# An antibody Fv against a head-tail adaptor protein

The starting design was an antibody Fv, with paired heavy and light variable domains, modelled against a head-tail adaptor protein.

Target sequence: MSAQLSEYKQGLYIQANVPNWPDQATFTGTVSIIDKRGATATDTRYTPNWVRPAQSVDEARAILLKYGIDVIEGRAQQGSDVNG

Starting design: VH: QVQLQQSDAELVKPGASVKISCKASGYDLDDDMFHWVKQKPEQGLEWIGYILPALDLLKYNEKFKGKATLTADKSSSTAYMQLNSLTSEDSAVYFCKMEAQDYWGQGTTLTVSS VL: DIVMTQSQKFMSTSLGNRVSVTCKASQNVGNQLAWFQQKPGQSPKTLIYSASKRASGVPDRFTGSGSGTDFTLTINNVQSEDLAEYFCQQLAQVQETFGGGTKLEIK

Predicted starting complex, target first:
């Protein structure tokens, strides 16, 4: 409902956070990238620039998962455009 | 409807410990970060830390290391915060909240009095 | 840690007026800033997330603005139910920090 956790690679996780208020028509959100591969786990929150919001929670989560993967792979960064 | 229900107010003596519960209903706790926040009238809101039950991941504000211990029971969708070695400075309202910002518990008032 | 500062502790206004509550971050937080409303005896409720996006059910008279280090919550056409304390919160770090709060009183 509020968050969805996905393991991208062993020990590397993407948490999609989509605020889901009653009667909400459009959806945006953030990711947290959680890295447990090292001796100390790290967590970094990234907020994309939503050029257009998503039309559902599920769509927003899918967009955020892709954004999180793109951040991990060096194809996106803090504030990169996403489009619902 | 998602709801966070916290345990009742506590009145305790200095030096004691207390364990505050926060039960999520309406969805599973597993994938969310479950945050705890302290509120005193003159000091506002202070972040204590989070637990992410799915990964057994904990993070504490340095100020609260040794004071607070966060745990969770995934099967009952309940998060816990234990406060140790209580003093009057620990008297406050304590909130649990979800990462998504739309779910705050009702608060648990802790009064530490000799 | 990112320190959040709300320089005004108290504000007084009349019904129908426009008020602005300010919040300053000690570091650039981009748009990762939320505003909360807390009425006496209640838990905080989110008004604004991502600096400028209203939570569902929040009246249009609440607007958030700013980015980086300087942020403003503006309440237009203040109503009696707006009697509350208003907090900012940075979300750039998972270790969250809050402003000290601004109490709004209505004459």
């Amino acid at each position: 409902m509020s968050a969805q956790l996905s393991e991208y690679k062993q020990g590397l996780y993407i948490q999609a956070n989509v605020p889901n208020w009653p009667d909400q028509a459009t959806f945006t959100g953030t990711v947290s990238i959680i890295d447990k591969r090292g001796a100390t786990a790290t967590d970094t929150r990234y907020t994309p620039n939503w050029v257009r919001p998503a039309q559902s929670v599920d769509e927003a989560r899918a967009i955020l998962l892709k954004y999180g993967i793109d951040v991990i792979e060096g194809r996106a960064q803090q504030g990169s455009d996403v489009n619902g | 409807q998602v709801q966070l229900q916290q345990s009742d107010a506590e009145l305790v003596k200095p030096g004691a410990s207390v364990k505050i519960s926060c039960k999520a209903s309406g969805y599973d706790l597993d994938d969310d970060m479950f945050h705890w926040v302290k509120q005193k009238p003159e000091q506002g809101l202070e972040w204590i830390g989070y637990i992410l039950p799915a990964l057994d991941l904990l993070k504490y504000n340095e100020k609260f290391k040794g004071k607070a211990t966060l745990t969770a029971d995934k099967s009952s969708s309940t998060a816990y915060m234990q406060l140790n070695s209580l003093t009057s400075e620990d008297s406050a309202v304590y909130f649990c909240k979800m990462e998504a910002q739309d779910y705050w518990g009702q608060g648990t008032t802790l009064t530490v009095s000799s | 840690d990112i320190v959040m500062t709300q320089s005004q502790k108290f504000m007084s206004t009349s019904l129908g007026n426009r008020v602005s509550v300010t919040c300053k971050a000690s570091q650039n937080v981009g748009n990762q800033l939320a505003w909360f409303q807390q009425k006496p005896g209640q838990s905080p409720k989110t008004l604004i997330y991502s600096a400028s996006k209203r939570a569902s059910g929040v009246p249009d008279r609440f607007t958030g603005s700013g980015s980086g280090t300087d942020f403003t919550l503006t309440i237009n056409n203040v109503q009696s139910e707006d009697l509350a304390e208003y907090f900012c919160q940075q979300l750039a770090q998972v270790q969250e920090t809050f402003g000290g709060g601004t109490k709004l009183e209505i004459k």

Nothing was measured in a lab: the structures were predicted, and each outcome was called from the prediction's interface score. Binder residues carry H: or L: for the heavy or light chain and are numbered sequentially, without an antibody numbering scheme. Target residues have no prefix.

The heavy chain lay against the target's N-terminus and strands, with H:L55 among L5, Y13, I34 and K36. The light chain's CDR-L3 gathered around R45, which formed salt bridges with L:E96 and H:E99. Residues from both chains met the loop carrying W21. Each round was compared with the parent, the best design up to then.

## CDR-H2 and the contacts around it

Round 1 tried H:L55T/L:A55T, a large predicted loss. In the parent, H:L55 of CDR-H2 filled a mostly greasy patch and hydrogen-bonded to K36 through its backbone, while L:A55 of CDR-L2 rested on W21. Threonine may cover that patch poorly, but the variant could not be placed with confidence.

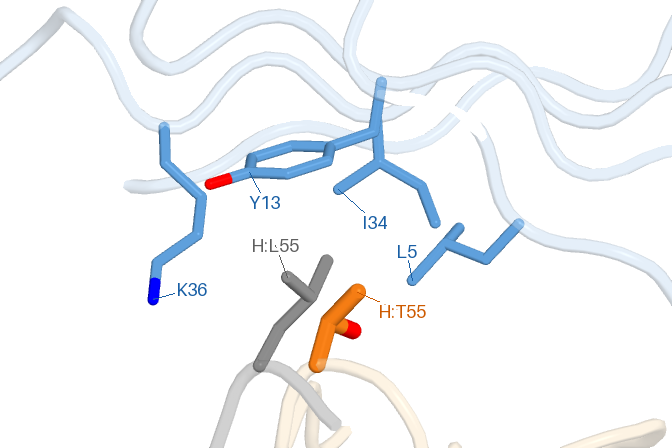
H:L55T laid onto the parent's pose beside L5, Y13, I34 and K36, with the old side chain gray, the new one orange and target residues blue. Only one of the repeated predictions is pictured each time, with dashes for its possible hydrogen bonds; the discussion ignores those that don't recur across predictions.

In round 2, H:L52F/L:N31G was inferior by the score. H:L52 in CDR-H2 had only grazed Q15 and I34, and L:N31 in CDR-L1 had grazed T47. No reliable pose emerged, and such light contacts explain little.

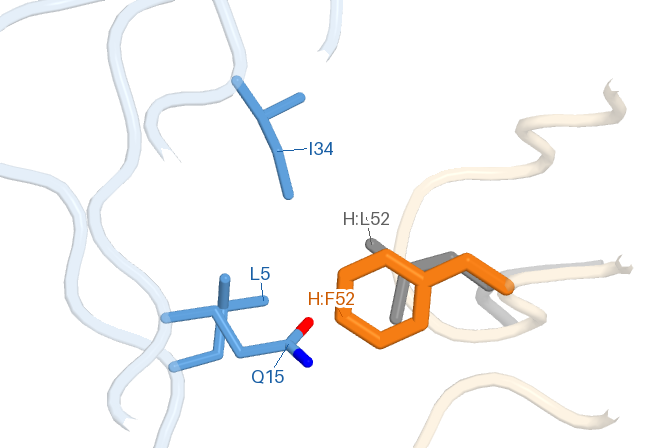
H:L52F with target residues L5, Q15 and I34.

H:D31N/L:V94P, in round 3, was predicted to weaken binding. H:D31 of CDR-H1 had packed against Q4 and L5 and hydrogen-bonded to the L5 backbone, while L:V94 of CDR-L3 lay against D43 and R45. Removing a charge or constraining the loop with proline could each have mattered, though the new pose was too uncertain to tell.

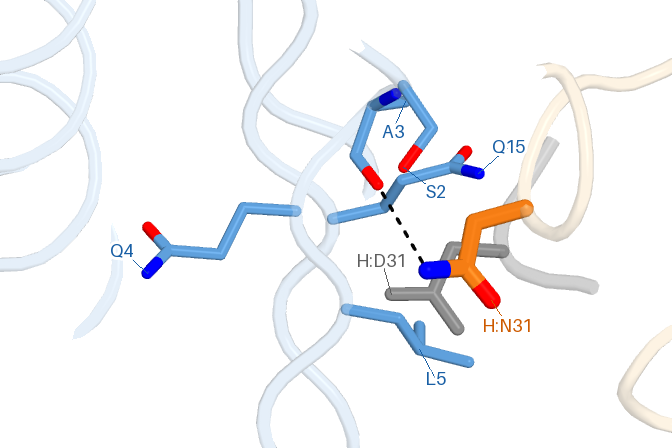
H:D31N with S2, A3, Q4, L5 and Q15.

Round 4 paired H:L52G/L:L91M and came out far inferior by the score, again without a dependable pose. L:L91 in CDR-L3 had held R45 through packing and a backbone hydrogen bond. Methionine is more flexible, and glycine removes the H:L52 side chain altogether, so either could have loosened the site.

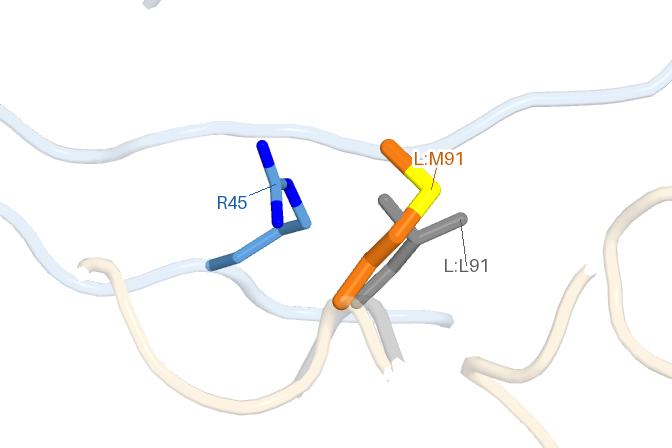
L:L91M laid onto the parent's pose next to R45.

With H:L52G/L:K53R, round 5 gave a large predicted loss. L:K53 in CDR-L2 had merely brushed T28, and arginine keeps its charge. The binder's placement was uncertain, but the recurrence of H:L52G made glycine the likelier culprit.

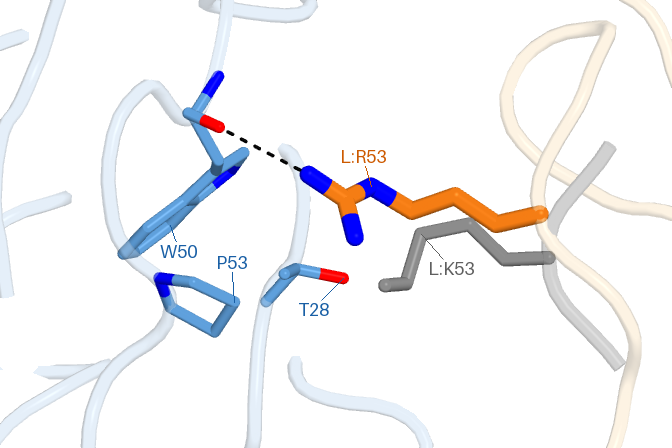
L:K53R with T28, W50 and P53.

Round 6, H:L57R/H:A100T, was predicted to weaken binding sharply. H:L57 of CDR-H2 had sat at the fringe of I34 and A41, and H:A100 of CDR-H3 against S2. A long charged side chain may suit that nonpolar fringe badly, although no trustworthy pose was available to check.

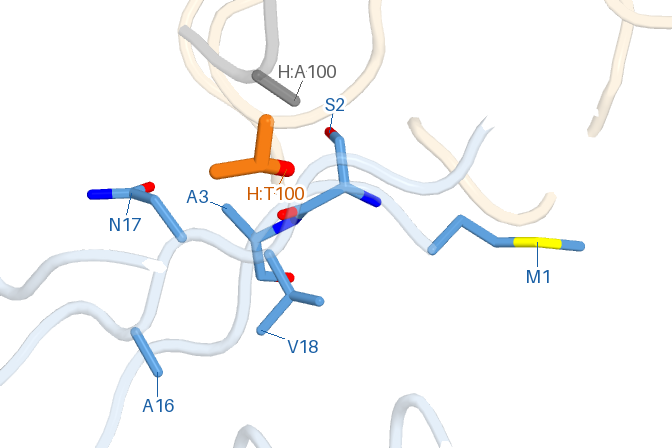
H:A100T laid onto the parent's pose among M1, S2, A3, A16, N17 and V18.

H:L55F/H:D102F followed in round 7 and was far inferior by the score. H:D102 in CDR-H3 had leaned on W21, and the variant found no convincing placement. Together with round 1, this suggested that the patch under H:L55 fits leucine's shape in particular, though neither round changed it alone.

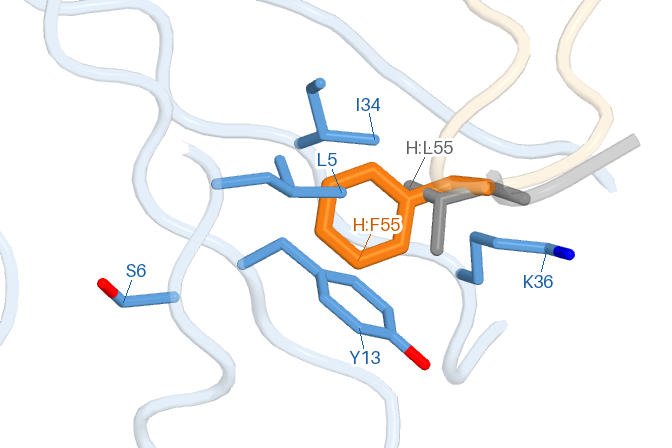
H:L55F laid onto the parent's pose beside L5, S6, Y13, I34 and K36.

## CDR-L3 and CDR-H2, on either side of D43

Round 8 introduced L:A92F/L:V94T in CDR-L3 and left the score essentially level. L:A92 had hardly reached R45, whereas phenylalanine packed against Q78. Threonine, shaped like valine but carrying a hydroxyl, kept the packing on D43 and R45 and added a hydrogen bond to D43. Elsewhere H:M33 lost contact with I34. The starting design remained the parent.

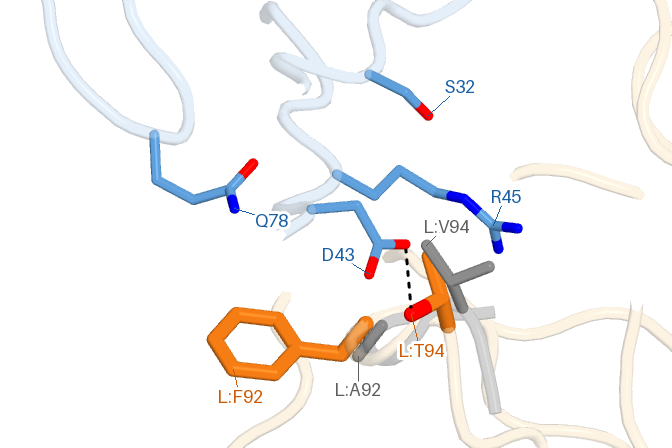
L:V94T and L:A92F with S32, D43, R45 and Q78.

In round 9, H:L57Y/L:K53N brought a large predicted loss and no firm pose. Both original residues had been peripheral, near I34 and T28 respectively, so their contacts do not account for it. As in round 6, a bulkier and more polar residue had replaced H:L57.

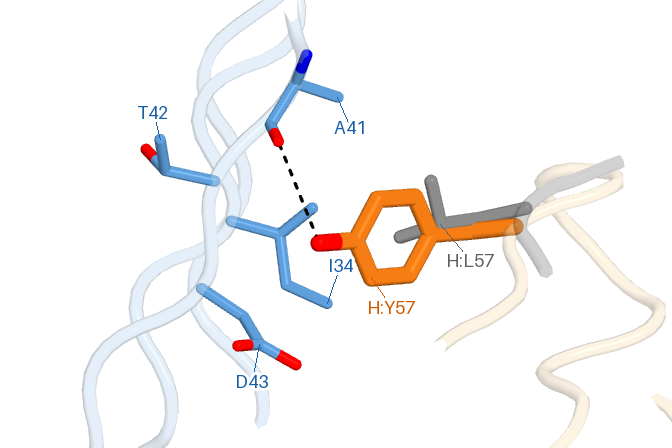
H:L57Y with I34, A41, T42 and D43.

Round 10 tested H:L52Y/L:N31D, which was predicted to weaken binding greatly and could not be confidently positioned. Glycine and aromatic rings at H:52 had all accompanied losses. Despite its slight contact with Q15 and I34, leucine may help shape CDR-H2, although the partner mutations cannot be cleared.

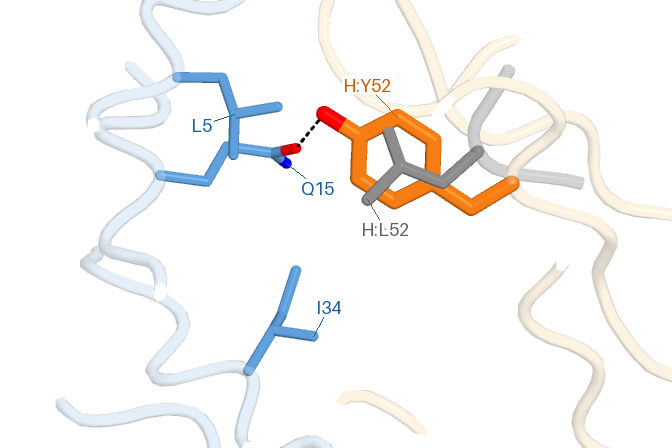
H:L52Y with L5, Q15 and I34.

## CDR-H3, its neighbors and the W21 loop

Round 11 made H:M33Q/H:Q101P, a large predicted gain. In CDR-H1, methionine's packing on I34 gave way to a glutamine hydrogen bond with Q15. In CDR-H3, H:Q101 had scarcely met W21, but proline packed against both N20 and W21. Its ring may stiffen the loop while offering the tryptophan a nonpolar face.

H:L57 also settled onto I34, and H:K59 traded its D43 salt bridge for a hydrogen bond to the A41 backbone. The credit could not be divided between the mutations, and both were carried into the new parent.

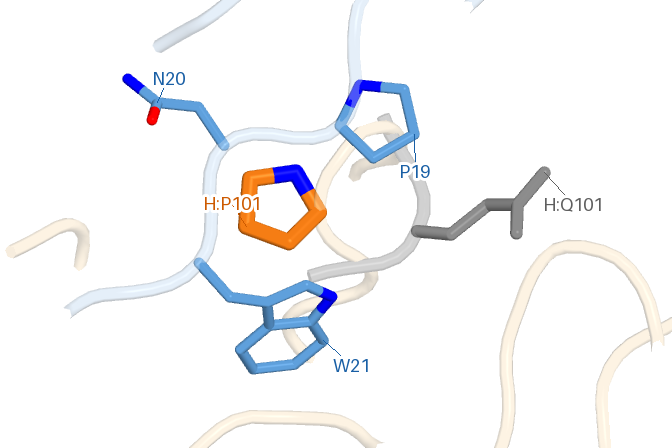
H:Q101P with P19, N20 and W21.

H:L29F/L:S56F, in round 12, was inferior to that parent by the score. Neither residue at H:29 in CDR-H1 made steady target contact. At L:56 in CDR-L2, phenylalanine kept the packing on W21 and P22 and reached D23, but gave up serine's hydrogen bond to the P22 backbone. H:D31 also lost its bond to L5. New hydrogen bonds from H:Q33 to D43 and R45 apparently did not compensate.

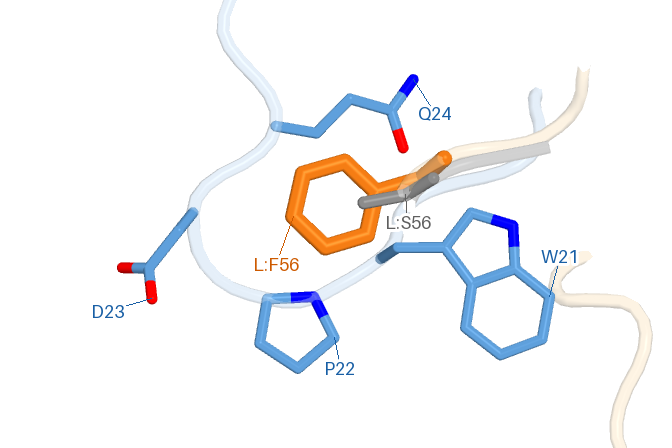
L:S56F with W21, P22, D23 and Q24, the parent laid onto the new pose.

Round 13 changed CDR-H3 with H:A100S/H:D102Q and was predicted to strengthen binding. The pose shifted. Alanine had touched P19 and made a backbone hydrogen bond to S2; serine instead packed against N17 and V18 and bonded to the V18 backbone. Aspartate had barely reached W21, while glutamine packed on P19 and paired with it backbone to backbone.

H:Y27 gained contact with W21, H:D31 bonded to Q4 and H:Q33 packed against Q15, although L:T46 left W21. Engaging the target loop's exposed backbone plausibly drove the gain. Both mutations joined the parent.

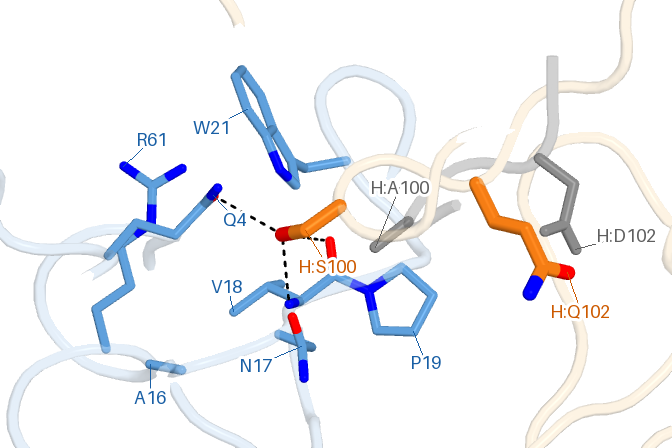
H:A100S and H:D102Q with Q4, A16, N17, V18, P19, W21 and R61.

In round 14, H:Q102M/L:A55T produced a predicted loss. Methionine packed on W21 but no longer held P19. L:A55 had been only loosely near N20 and Q24, and threonine there also turned to W21. Extra packing on the tryptophan seemed a poor exchange for the backbone pairing, and the contacts just gained by H:Y27, H:D31 and H:Q33 disappeared too.

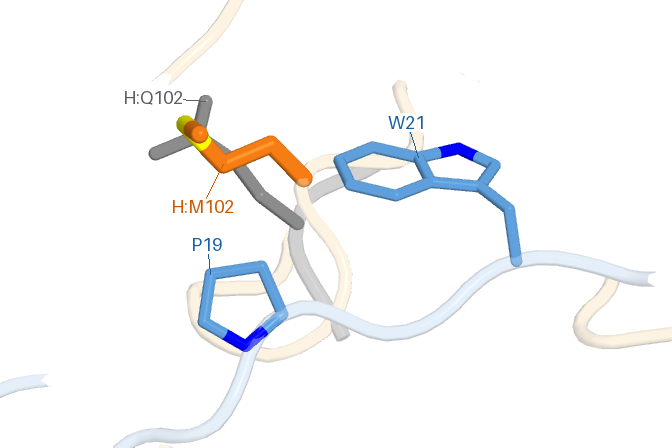
H:Q102M with P19 and W21.

Round 15, H:S100N/H:P101V, was inferior by the score. Asparagine kept the V18 backbone bond and packed against S2, A3 and N17. Valine only skimmed S2 and W21, where proline had packed on the tryptophan. Losing proline's fit or rigidity is a plausible cause, but it was not isolated.

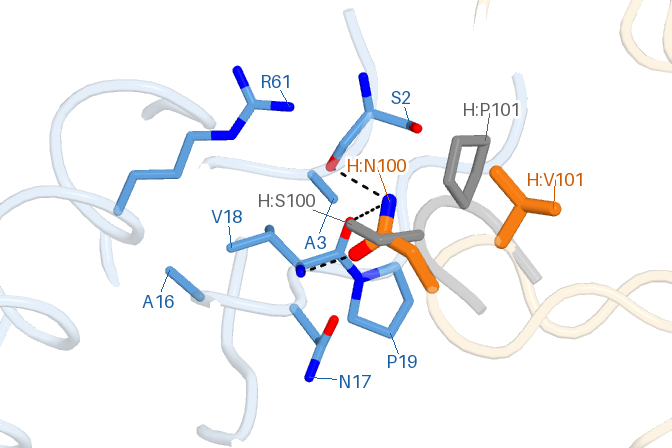
H:S100N and H:P101V with S2, A3, A16, N17, V18, P19 and R61.

H:S100R/H:Y103W made no clear predicted difference in round 16. Arginine replaced serine's V18 bond with hydrogen bonds to Q4, N17 and the A16 backbone. Also in CDR-H3, tryptophan packed on W21, which tyrosine had only brushed. The same H:Y27, H:D31 and H:Q33 contacts vanished as in round 14, so their loss need not be costly when others replace them. The parent was kept.

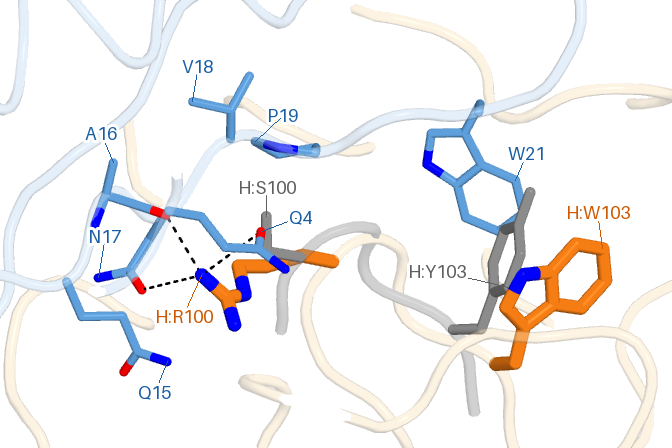
H:S100R and H:Y103W with Q4, Q15, A16, N17, V18, P19 and W21.

## The resulting complex

The best design came from round 13 and carried H:M33Q/H:A100S/H:Q101P/H:D102Q. It was far superior to the start by the score, with a confidently predicted interface.

Final design: VH: QVQLQQSDAELVKPGASVKISCKASGYDLDDDQFHWVKQKPEQGLEWIGYILPALDLLKYNEKFKGKATLTADKSSSTAYMQLNSLTSEDSAVYFCKMESPQYWGQGTTLTVSS VL: DIVMTQSQKFMSTSLGNRVSVTCKASQNVGNQLAWFQQKPGQSPKTLIYSASKRASGVPDRFTGSGSGTDFTLTINNVQSEDLAEYFCQQLAQVQETFGGGTKLEIK

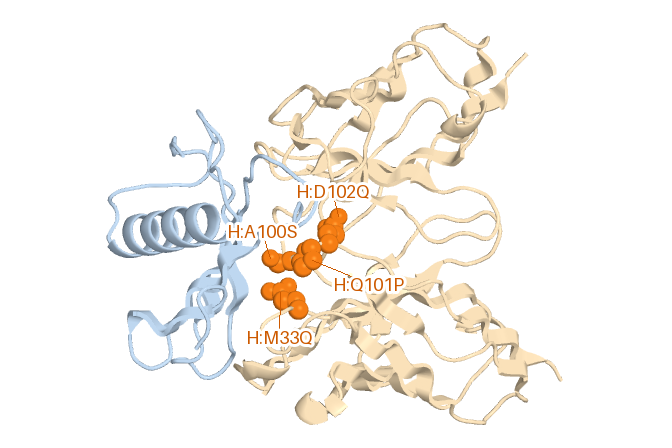
The whole final complex, with the target pale blue, the binder pale orange and side chains that differ from the start as orange spheres.

## What this target wants

The predictions favored a CDR-H3 that follows the target from N17 to W21: serine at H:100 bonding to the V18 backbone, proline at H:101 against W21, and glutamine at H:102 pairing with P19. Arginine at H:100 was tolerated alongside H:Y103W. Nearby, they favored glutamine at H:33, bonding to Q15 and D43. These preferences all came from paired mutations.

The rest of the modelled interface rested on H:L55 in the L5, Y13 and I34 patch, H:D31 along the N-terminus, and H:Y50 bonding to D43. R45 was held by the acidic L:E96 and the backbones of L:L91 and L:Q93.

The predictions argued for keeping the leucines at H:52, H:55 and H:57, since every variant replacing one fared worse, whether the newcomer was small, aromatic or charged. They also disfavored variants that gave up hydrogen bonds to the W21 loop's backbone for more hydrophobic bulk at L:56 or H:102.